# Side-chain replacements in a nanobody against a DUF86 protein

The target was a DUF86 domain-containing protein from Gammaproteobacteria: MNYQAYSTALLEQVNLHSRQLDMLGNKSSPLNQVEKTAIERSLQIIVEAAIGCSKQLARKLNLIDRTDAYQNIEQAASECGVDQDWLPQLKGAVGMRNAIVHDYLNLNWQLIEDVLKTHKYRIVARFVRLVCTKLVEPKIETWE

The starting binder was a nanobody (VHH), numbered here sequentially along its chain: EVQLVESGGGLVQAGGSLRLSCVASGISISNDVLAWYRQPPGNERDWVATIARSGTNYADSVKGRFTVSRDNAKNTLYLQMNSLEPEDTATYYCWDLEDAIWGQGTLVTVSS

The predicted pose of the binder on its target:
């Protein structure tokens, strides 16, 4: 795997969608349906980036690829030294993504609006950057 | 305003050398993970080299010929390119992974 090219492409997507969420969250006018759909898609992409880069870090470090998306994130967070205070928010982000993808009839848009207004997606974007930093670091040589 | 500005590109004969510079303004690049990419004419942008806190890494096509370095006092990333080949002809970009920003690019043309 070329982790350099992977990380750059992933961060470009995360940054693009994070900026879109910043813009749509700062609107003074009500969001229309097209804008709501764009928000849902951007949130999904950012969280899927976190899941994807966590799996790549596990592969790079020869760790077990977990079957659960949050477990892969939790493992990557441990490897990157991420503050334990982030874990509930990352777990909530996976839950939100699952609701967007699988439970559209029961999607509570008030919760998505809260994520947008409080900028909770930004901690997920920060997590992706930390994992990508670890992905591009040269492996530390072991003497034994 | 946050910017990365590349310079040092130009026309050089095969076997020659160039040093590219990428000067950051509006941010500090000290301890950032930084990279050089290049885009050959009509092609996708390809990774060239990365400098991180723990060391450097290079694409196989440039290993041994190119050296990435930084000068934190000048807030500048460098790429020393030796033994240039026509295949090295491209627009060269710097990339700051920590801030997810690109420079504007500098053109390197290597003639045979």
């Amino acid at each position: 795997m070329n982790y350099q090219a992977y990380s750059t492409a992933l961060l470009e997507q995360v940054n693009l969608h994070s900026r879109q969420l910043d813009m749509l969250g700062n609107k003074s006018s009500p969001l229309n349906q097209v804008e709501k759909t764009a928000i849902e898609r951007s949130l999904q992409i950012i969280v899927e980036a976190a899941i994807g880069c966590s799996k790549q870090l596990a592969r790079k470090l020869n760790l077990i690829d977990r079957t659960d998306a949050y477990q892969n994130i939790e493992q990557a967070a441990s490897e990157c030294g991420v503050d334990q205070d982030w874990l509930p928010q990352l777990k909530g982000a996976v839950g939100m993504r699952n609701a967007i993808v699988h439970d559209y009839l029961n999607l509570n848009w008030q919760l998505i609006e809260d994520v947008l207004k409080t900028h909770k997606y930004r901690i997920v974007a920060r997590f992706v950057r930390l994992v990508c930093t670890k992905l591009v670091e040269p492996k530390i040589e072991t003497w034994e | 305003e946050v910017q990365l500005v590349e310079s040092g590109g130009g026309l050089v004969q095969a076997g020659g050398s160039l040093r590219l510079s990428c000067v950051a303004s509006g941010i500090s690049i000290s301890n950032d993970v930084l990279a050089w990419y290049r885009q050959p004419p009509g092609n996708e942008r390809d990774w060239v080299a990365t400098i991180a806190r723990s060391g450097t890494n290079y694409a196989d096509s440039v290993k041994g010929r190119f050296t990435v370095s930084r000068d934190n006092a000048k807030n500048t990333l460098y790429l020393q390119m030796n033994s240039l080949e026509p295949e090295d002809t491209a627009t060269y970009y710097c990339w700051d992974l920590e801030d997810a920003i690109w420079g504007q690019g500098t053109l390197v043309t290597v003639s045979s």

The site comprised helical target residues from Gln4 to Asn15 and from Arg129 to Val136, with the loop that follows. Initially, the binder's framework residues Tyr37, Trp47 and Trp102 lay against the first stretch, and CDR3 bridged both. Val33 of CDR1 rested on target Thr133, while CDR2 hydrogen-bonded to target Gln4 and Glu137. All structures and outcomes below were computed, and none was measured experimentally.

## 1. Glu98Tyr

Glu98Tyr, in CDR3, ranked far worse than the starting design. The glutamate had hydrogen-bonded to target Thr133, whereas with tyrosine no reliable binding arrangement emerged. A bulky, neutral phenol was apparently a poor substitute for a flexible carboxylate.

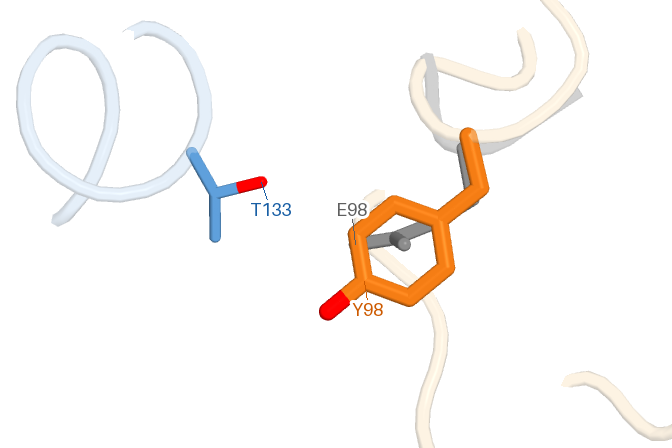
Glu98Tyr beside target Thr133, with the old side chain gray, the new one orange and target residues blue. Only one of the repeated predictions is pictured each time, with dashes for its possible hydrogen bonds; some don't hold up in repeat predictions, and the text doesn't count them.

## 2. Glu98Leu

With Glu98Leu, predicted affinity was again far lower, and the binder could not be placed with confidence. Leucine is closer to glutamate in size but cannot hydrogen-bond through its side chain. Both results suggested a need for glutamate's charge or polar reach near target Thr133 and Arg129, and the starting design was retained.

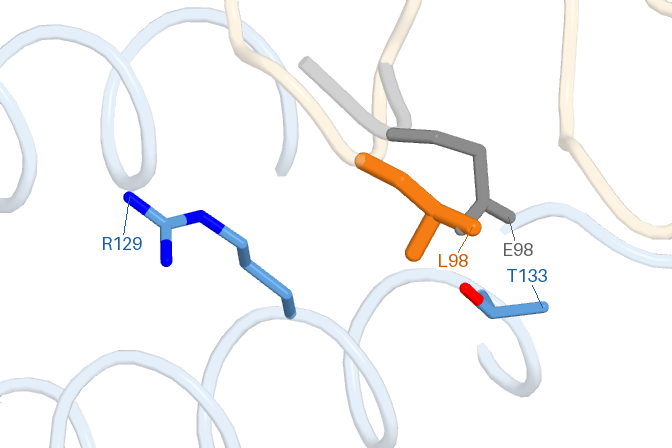
Glu98Leu with target Arg129 and Thr133.

## 3. Asn57Asp/Asp99Tyr

Asn57Asp/Asp99Tyr ranked better and became the best design so far. In CDR2, Asn57 had only grazed target Gln4, and aspartate grazed Pro138 as well. CDR3 position 99 had no consistent target contact before or after. Binder Trp95 gained packing against target Leu11, hinting at an indirect effect, but neither replacement could be credited alone.

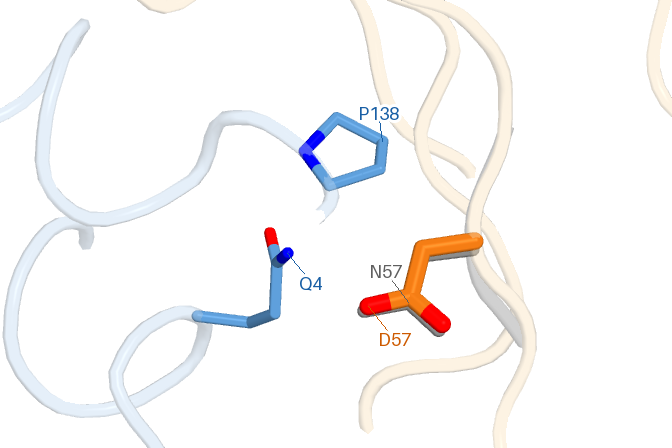
Asn57Asp with target Gln4 and Pro138.

## 4. Leu97Ile

Leu97Ile, in CDR3, lowered predicted affinity and was not kept. Both isomers lay against target Leu11, Cys132, Thr133 and Val136. Elsewhere, binder Ser54 gained a hydrogen bond to the target's Pro138 backbone, and binder Glu98 gained packing on Thr133. However, binder Trp95 and Ala100 lost their packing on target Glu12 and Asn15, respectively. Isoleucine branches closer to the backbone, which may have shifted CDR3 unfavorably.

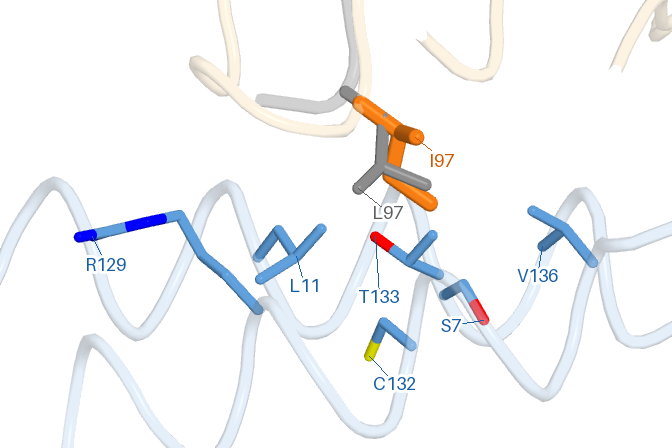
Leu97Ile among target Leu11, Cys132, Thr133 and Val136.

## 5. Leu97Tyr

Predicted affinity rose with Leu97Tyr, which was carried forward. Of leucine's hydrophobic contacts, tyrosine kept only target Val136, but it added a hydrogen bond to target Gln4. A ring tipped with a hydroxyl could plausibly link the two helical stretches. This seemed to outweigh the loss of binder Trp95's hydrogen bond to target Thr8 and of binder Ala100's packing on Asn15.

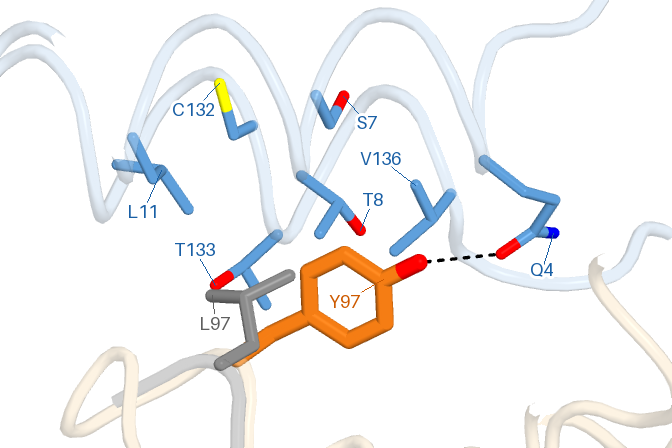
Leu97Tyr with target Gln4, Leu11 and Val136.

## 6. Asp57Glu

Asp57Glu left predicted affinity essentially unchanged, and aspartate was retained. Both acids rested against target Pro138, so the extra methylene appeared to be tolerated without offering anything new.

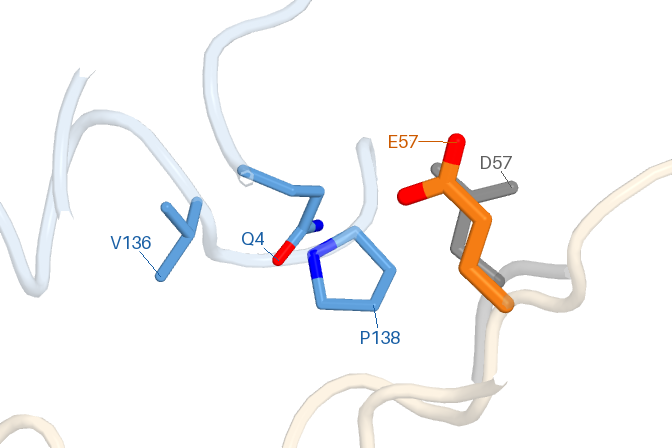
Asp57Glu near target Gln4, Val136 and Pro138.

## 7. Ala52Tyr/Tyr97Leu

Ala52Tyr/Tyr97Leu ranked far worse than the best design so far and gave no dependable model of the complex. Reverting binder position 97 removed the tyrosine that bonded to target Gln4, but design 3 had docked with leucine there. The further damage therefore pointed to CDR2 position 52, where alanine had lightly brushed target Glu137 and Pro138 and a ring probably lacked room.

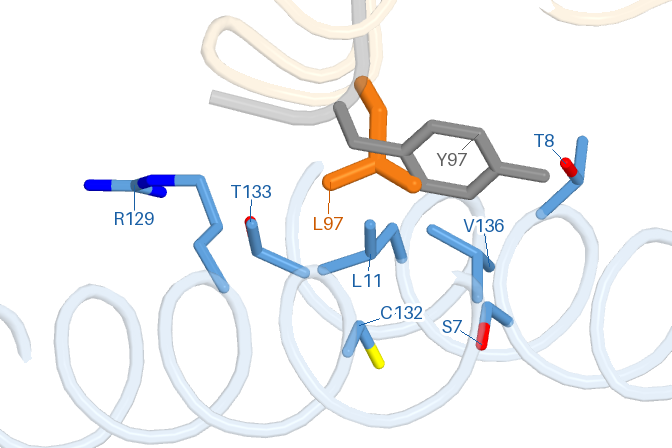
Tyr97Leu among target Thr8, Leu11, Thr133 and Val136.

## 8. Arg53Trp/Ser54Tyr

Predicted affinity fell sharply with Arg53Trp/Ser54Tyr, and the binder's placement became uncertain. Binder Arg53 had made no lasting target contact, while Ser54 had hydrogen-bonded to the backbone of target Pro138. Adjacent aromatics may have crowded the target loop or distorted CDR2, though their effects could not be separated.

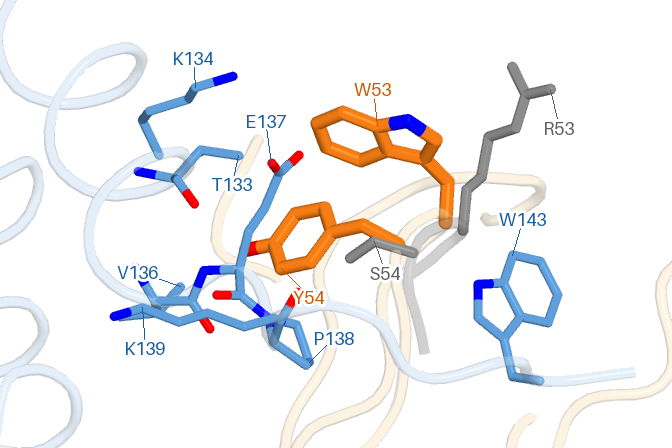
Arg53Trp/Ser54Tyr laid onto the earlier design's pose, near target Glu137, Pro138 and Lys139.

## 9. Ser54Tyr/Gly55Arg

Ser54Tyr/Gly55Arg, also in CDR2, ranked far worse. Tyrosine lost serine's bond to the target's Pro138 backbone and found no stable contact instead. Arginine lay against target Pro138 and Ile140, where glycine had only skimmed Pro138. The added contact may not have repaid the loss of a short polar anchor and a flexible glycine.

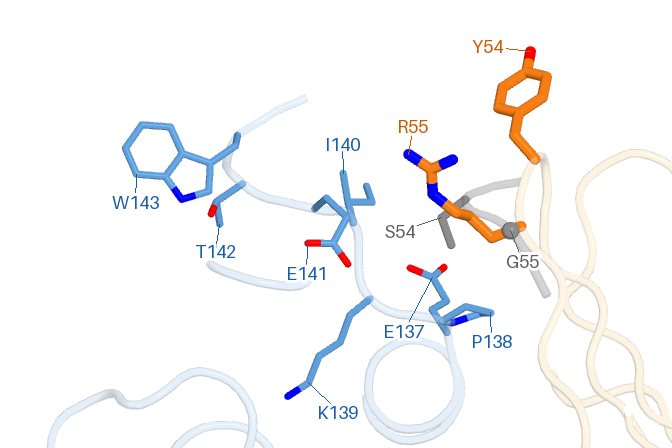
Ser54Tyr/Gly55Arg beside target Glu137, Pro138 and Ile140.

## 10. Ser54Gly/Tyr97Leu

Ser54Gly/Tyr97Leu had lower predicted affinity, so design 5 remained the best design so far. Binder Gly54 bonded through its backbone to target Glu137, replacing serine's bond to Pro138. Binder Leu97 returned to the hydrophobic patch around target Leu11 and Val136, giving up the bond to Gln4.

Binder Trp95 and Glu98 regained hydrogen bonds to target Thr8 and Thr133, and binder Val33 gained packing on Val136. Meanwhile, binder Trp47 lost a bond to target Gln4, and Glu98's backbone lost one to target Arg129. The decline fitted the earlier preference for tyrosine at 97, leaving glycine's contribution unclear.

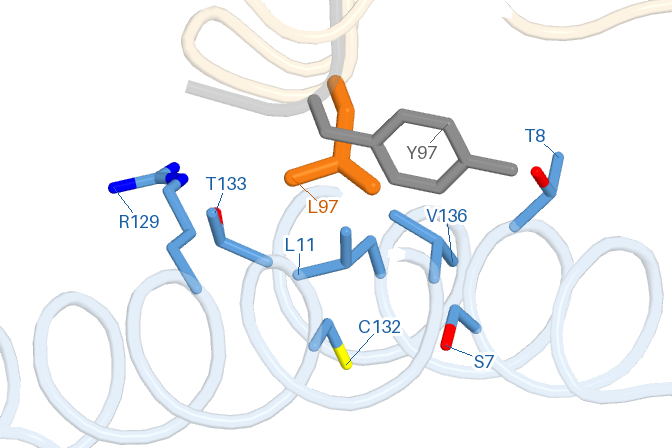
Tyr97Leu with target Leu11, Cys132, Thr133 and Val136.

## 11. Tyr97Ser/Ala100Thr

Much lower predicted affinity followed Tyr97Ser/Ala100Thr in CDR3. Serine kept a hydroxyl but presumably lacked the reach, losing target Gln4 and Val136 and only glancing off Arg129. Threonine preserved alanine's packing on target Leu11 but not its backbone hydrogen bond to Asn15. Binder Trp47 also lost its bond to target Gln4. Either replacement could have contributed.

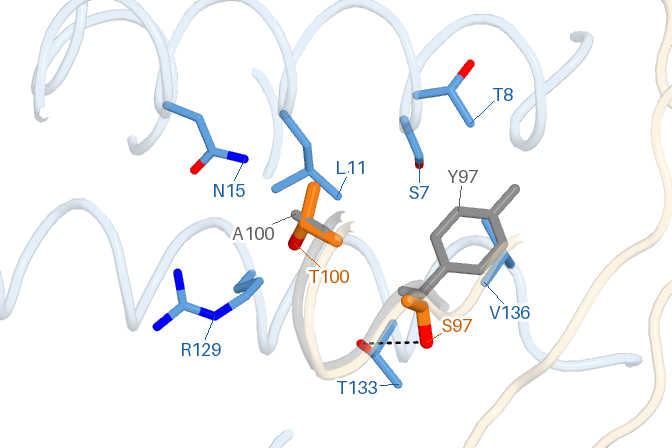
Tyr97Ser/Ala100Thr near target Leu11, Asn15, Arg129 and Val136.

## 12. Arg53Trp/Asp57Tyr

Arg53Trp/Asp57Tyr ranked far worse, with no convincing docked structure. Binder Asp57 had rested on target Pro138, whereas Arg53 had no regular partner on the target. Tryptophan at 53 was shared with design 8, making it a suspect, but the loss of a compact acid at 57 could also have mattered.

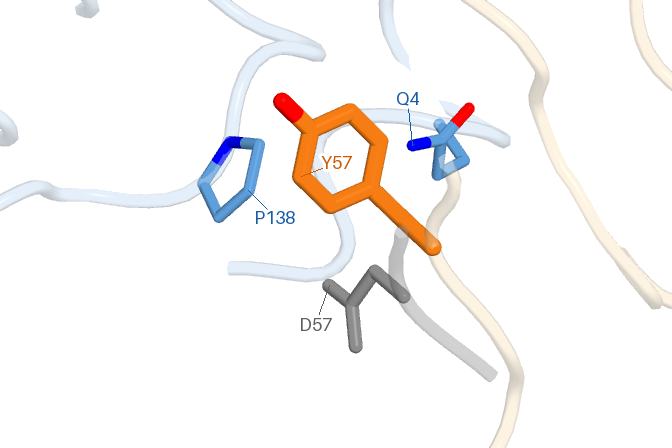
Asp57Tyr beside target Gln4 and Pro138.

## 13. Asp32His/Ala100Val

Asp32His/Ala100Val raised predicted affinity and became the best design so far. CDR1 position 32 made no sustained target contact in either form. Binder Ala100 had packed on target Leu11 and bonded to Asn15 through its backbone. Valine lacked that bond but packed against Leu11, Asn15 and Arg129, plausibly filling the space between the helices.

Binder Trp95 recovered its bond to target Thr8, and binder Tyr97 added a bond to the Gln4 backbone and packing on Ser7, although binder Glu98 lost its backbone bond to target Arg129. The contacts suggested a role for valine, but no design separated it from histidine.

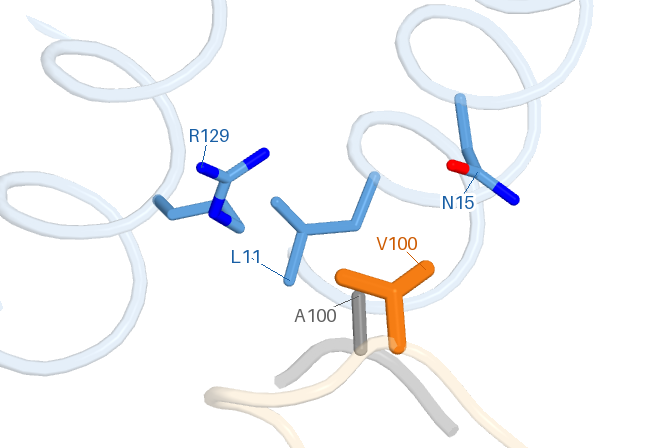
Ala100Val among target Leu11, Asn15 and Arg129.

## 14. Gly55Arg/Thr56Ser

Gly55Arg/Thr56Ser ranked worse and was discarded. Binder Arg55 again lay on target Pro138 and Ile140, extending glycine's faint contact, while position 56 stayed marginally in touch with Pro138. The contacts did not explain the decline, though losing glycine may have strained the CDR2 turn.

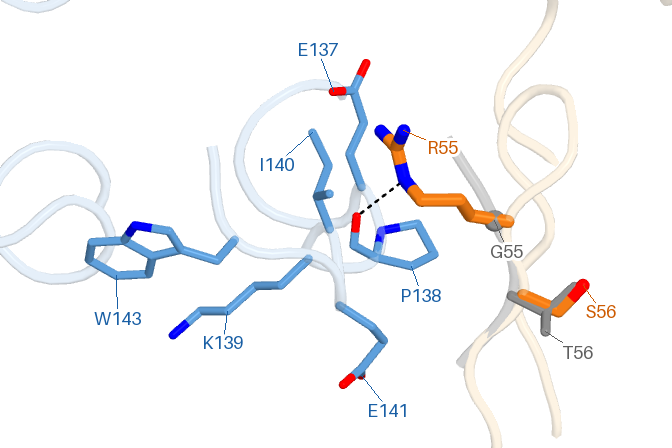
Gly55Arg/Thr56Ser beside target Glu137, Pro138 and Ile140.

## 15. Asp57Glu/Tyr97Gly

For Asp57Glu/Tyr97Gly, predicted affinity was far lower and no trustworthy pose emerged. The exchange of acids beside target Pro138 had been neutral in design 6, which implicated the glycine. It removed a binder side chain that by then hydrogen-bonded to target Gln4 and Thr8 and packed against Ser7, Thr8, Leu11 and Val136.

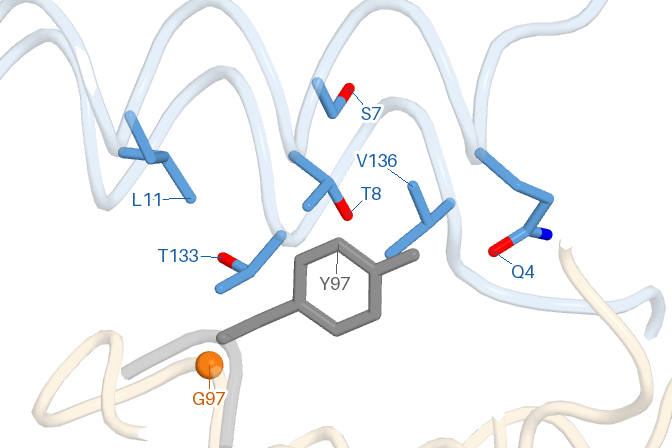
Tyr97Gly laid onto the earlier design's pose, with target Gln4, Ser7, Thr8, Leu11 and Val136.

## The resulting design and the preferences of the site

Design 13 was the best overall, carrying Asp32His/Asn57Asp/Leu97Tyr/Asp99Tyr/Ala100Val. It ranked far better than the starting design, and its interface was predicted with confidence.

Its sequence was: EVQLVESGGGLVQAGGSLRLSCVASGISISNHVLAWYRQPPGNERDWVATIARSGTDYADSVKGRFTVSRDNAKNTLYLQMNSLEPEDTATYYCWDYEYVIWGQGTLVTVSS

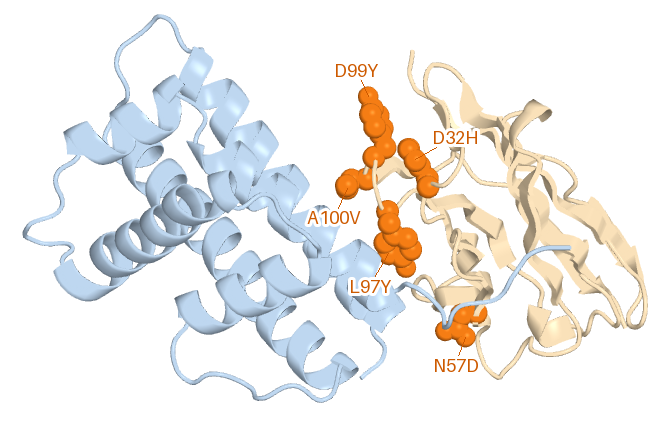
The final complex, with the target pale blue, the binder pale orange and side chains that differ from the start as orange spheres.

The predictions favored a binder that combined aromatic packing with hydrogen bonds around target Gln4, Thr8, Leu11 and Glu12. Binder Tyr37, Trp47, Thr50, Trp95 and Trp102 served this surface, although none was varied. At binder position 97, tyrosine was preferred, apparently because it could bond to target Gln4 while packing on Val136. Glutamate was favored at 98, beside target Thr133, and the best design placed a compact, hydrophobic valine at 100, against target Leu11, Asn15 and Arg129.

Along the target loop, the predictions favored small CDR2 residues at Ala52, Ser54 and Gly55, with either acid at 57 beside target Pro138. They argued against shortening Tyr97, exchanging Glu98 for tyrosine or leucine, and adding bulk to CDR2: every design with a new aromatic or arginine there ranked worse, although each also carried another replacement.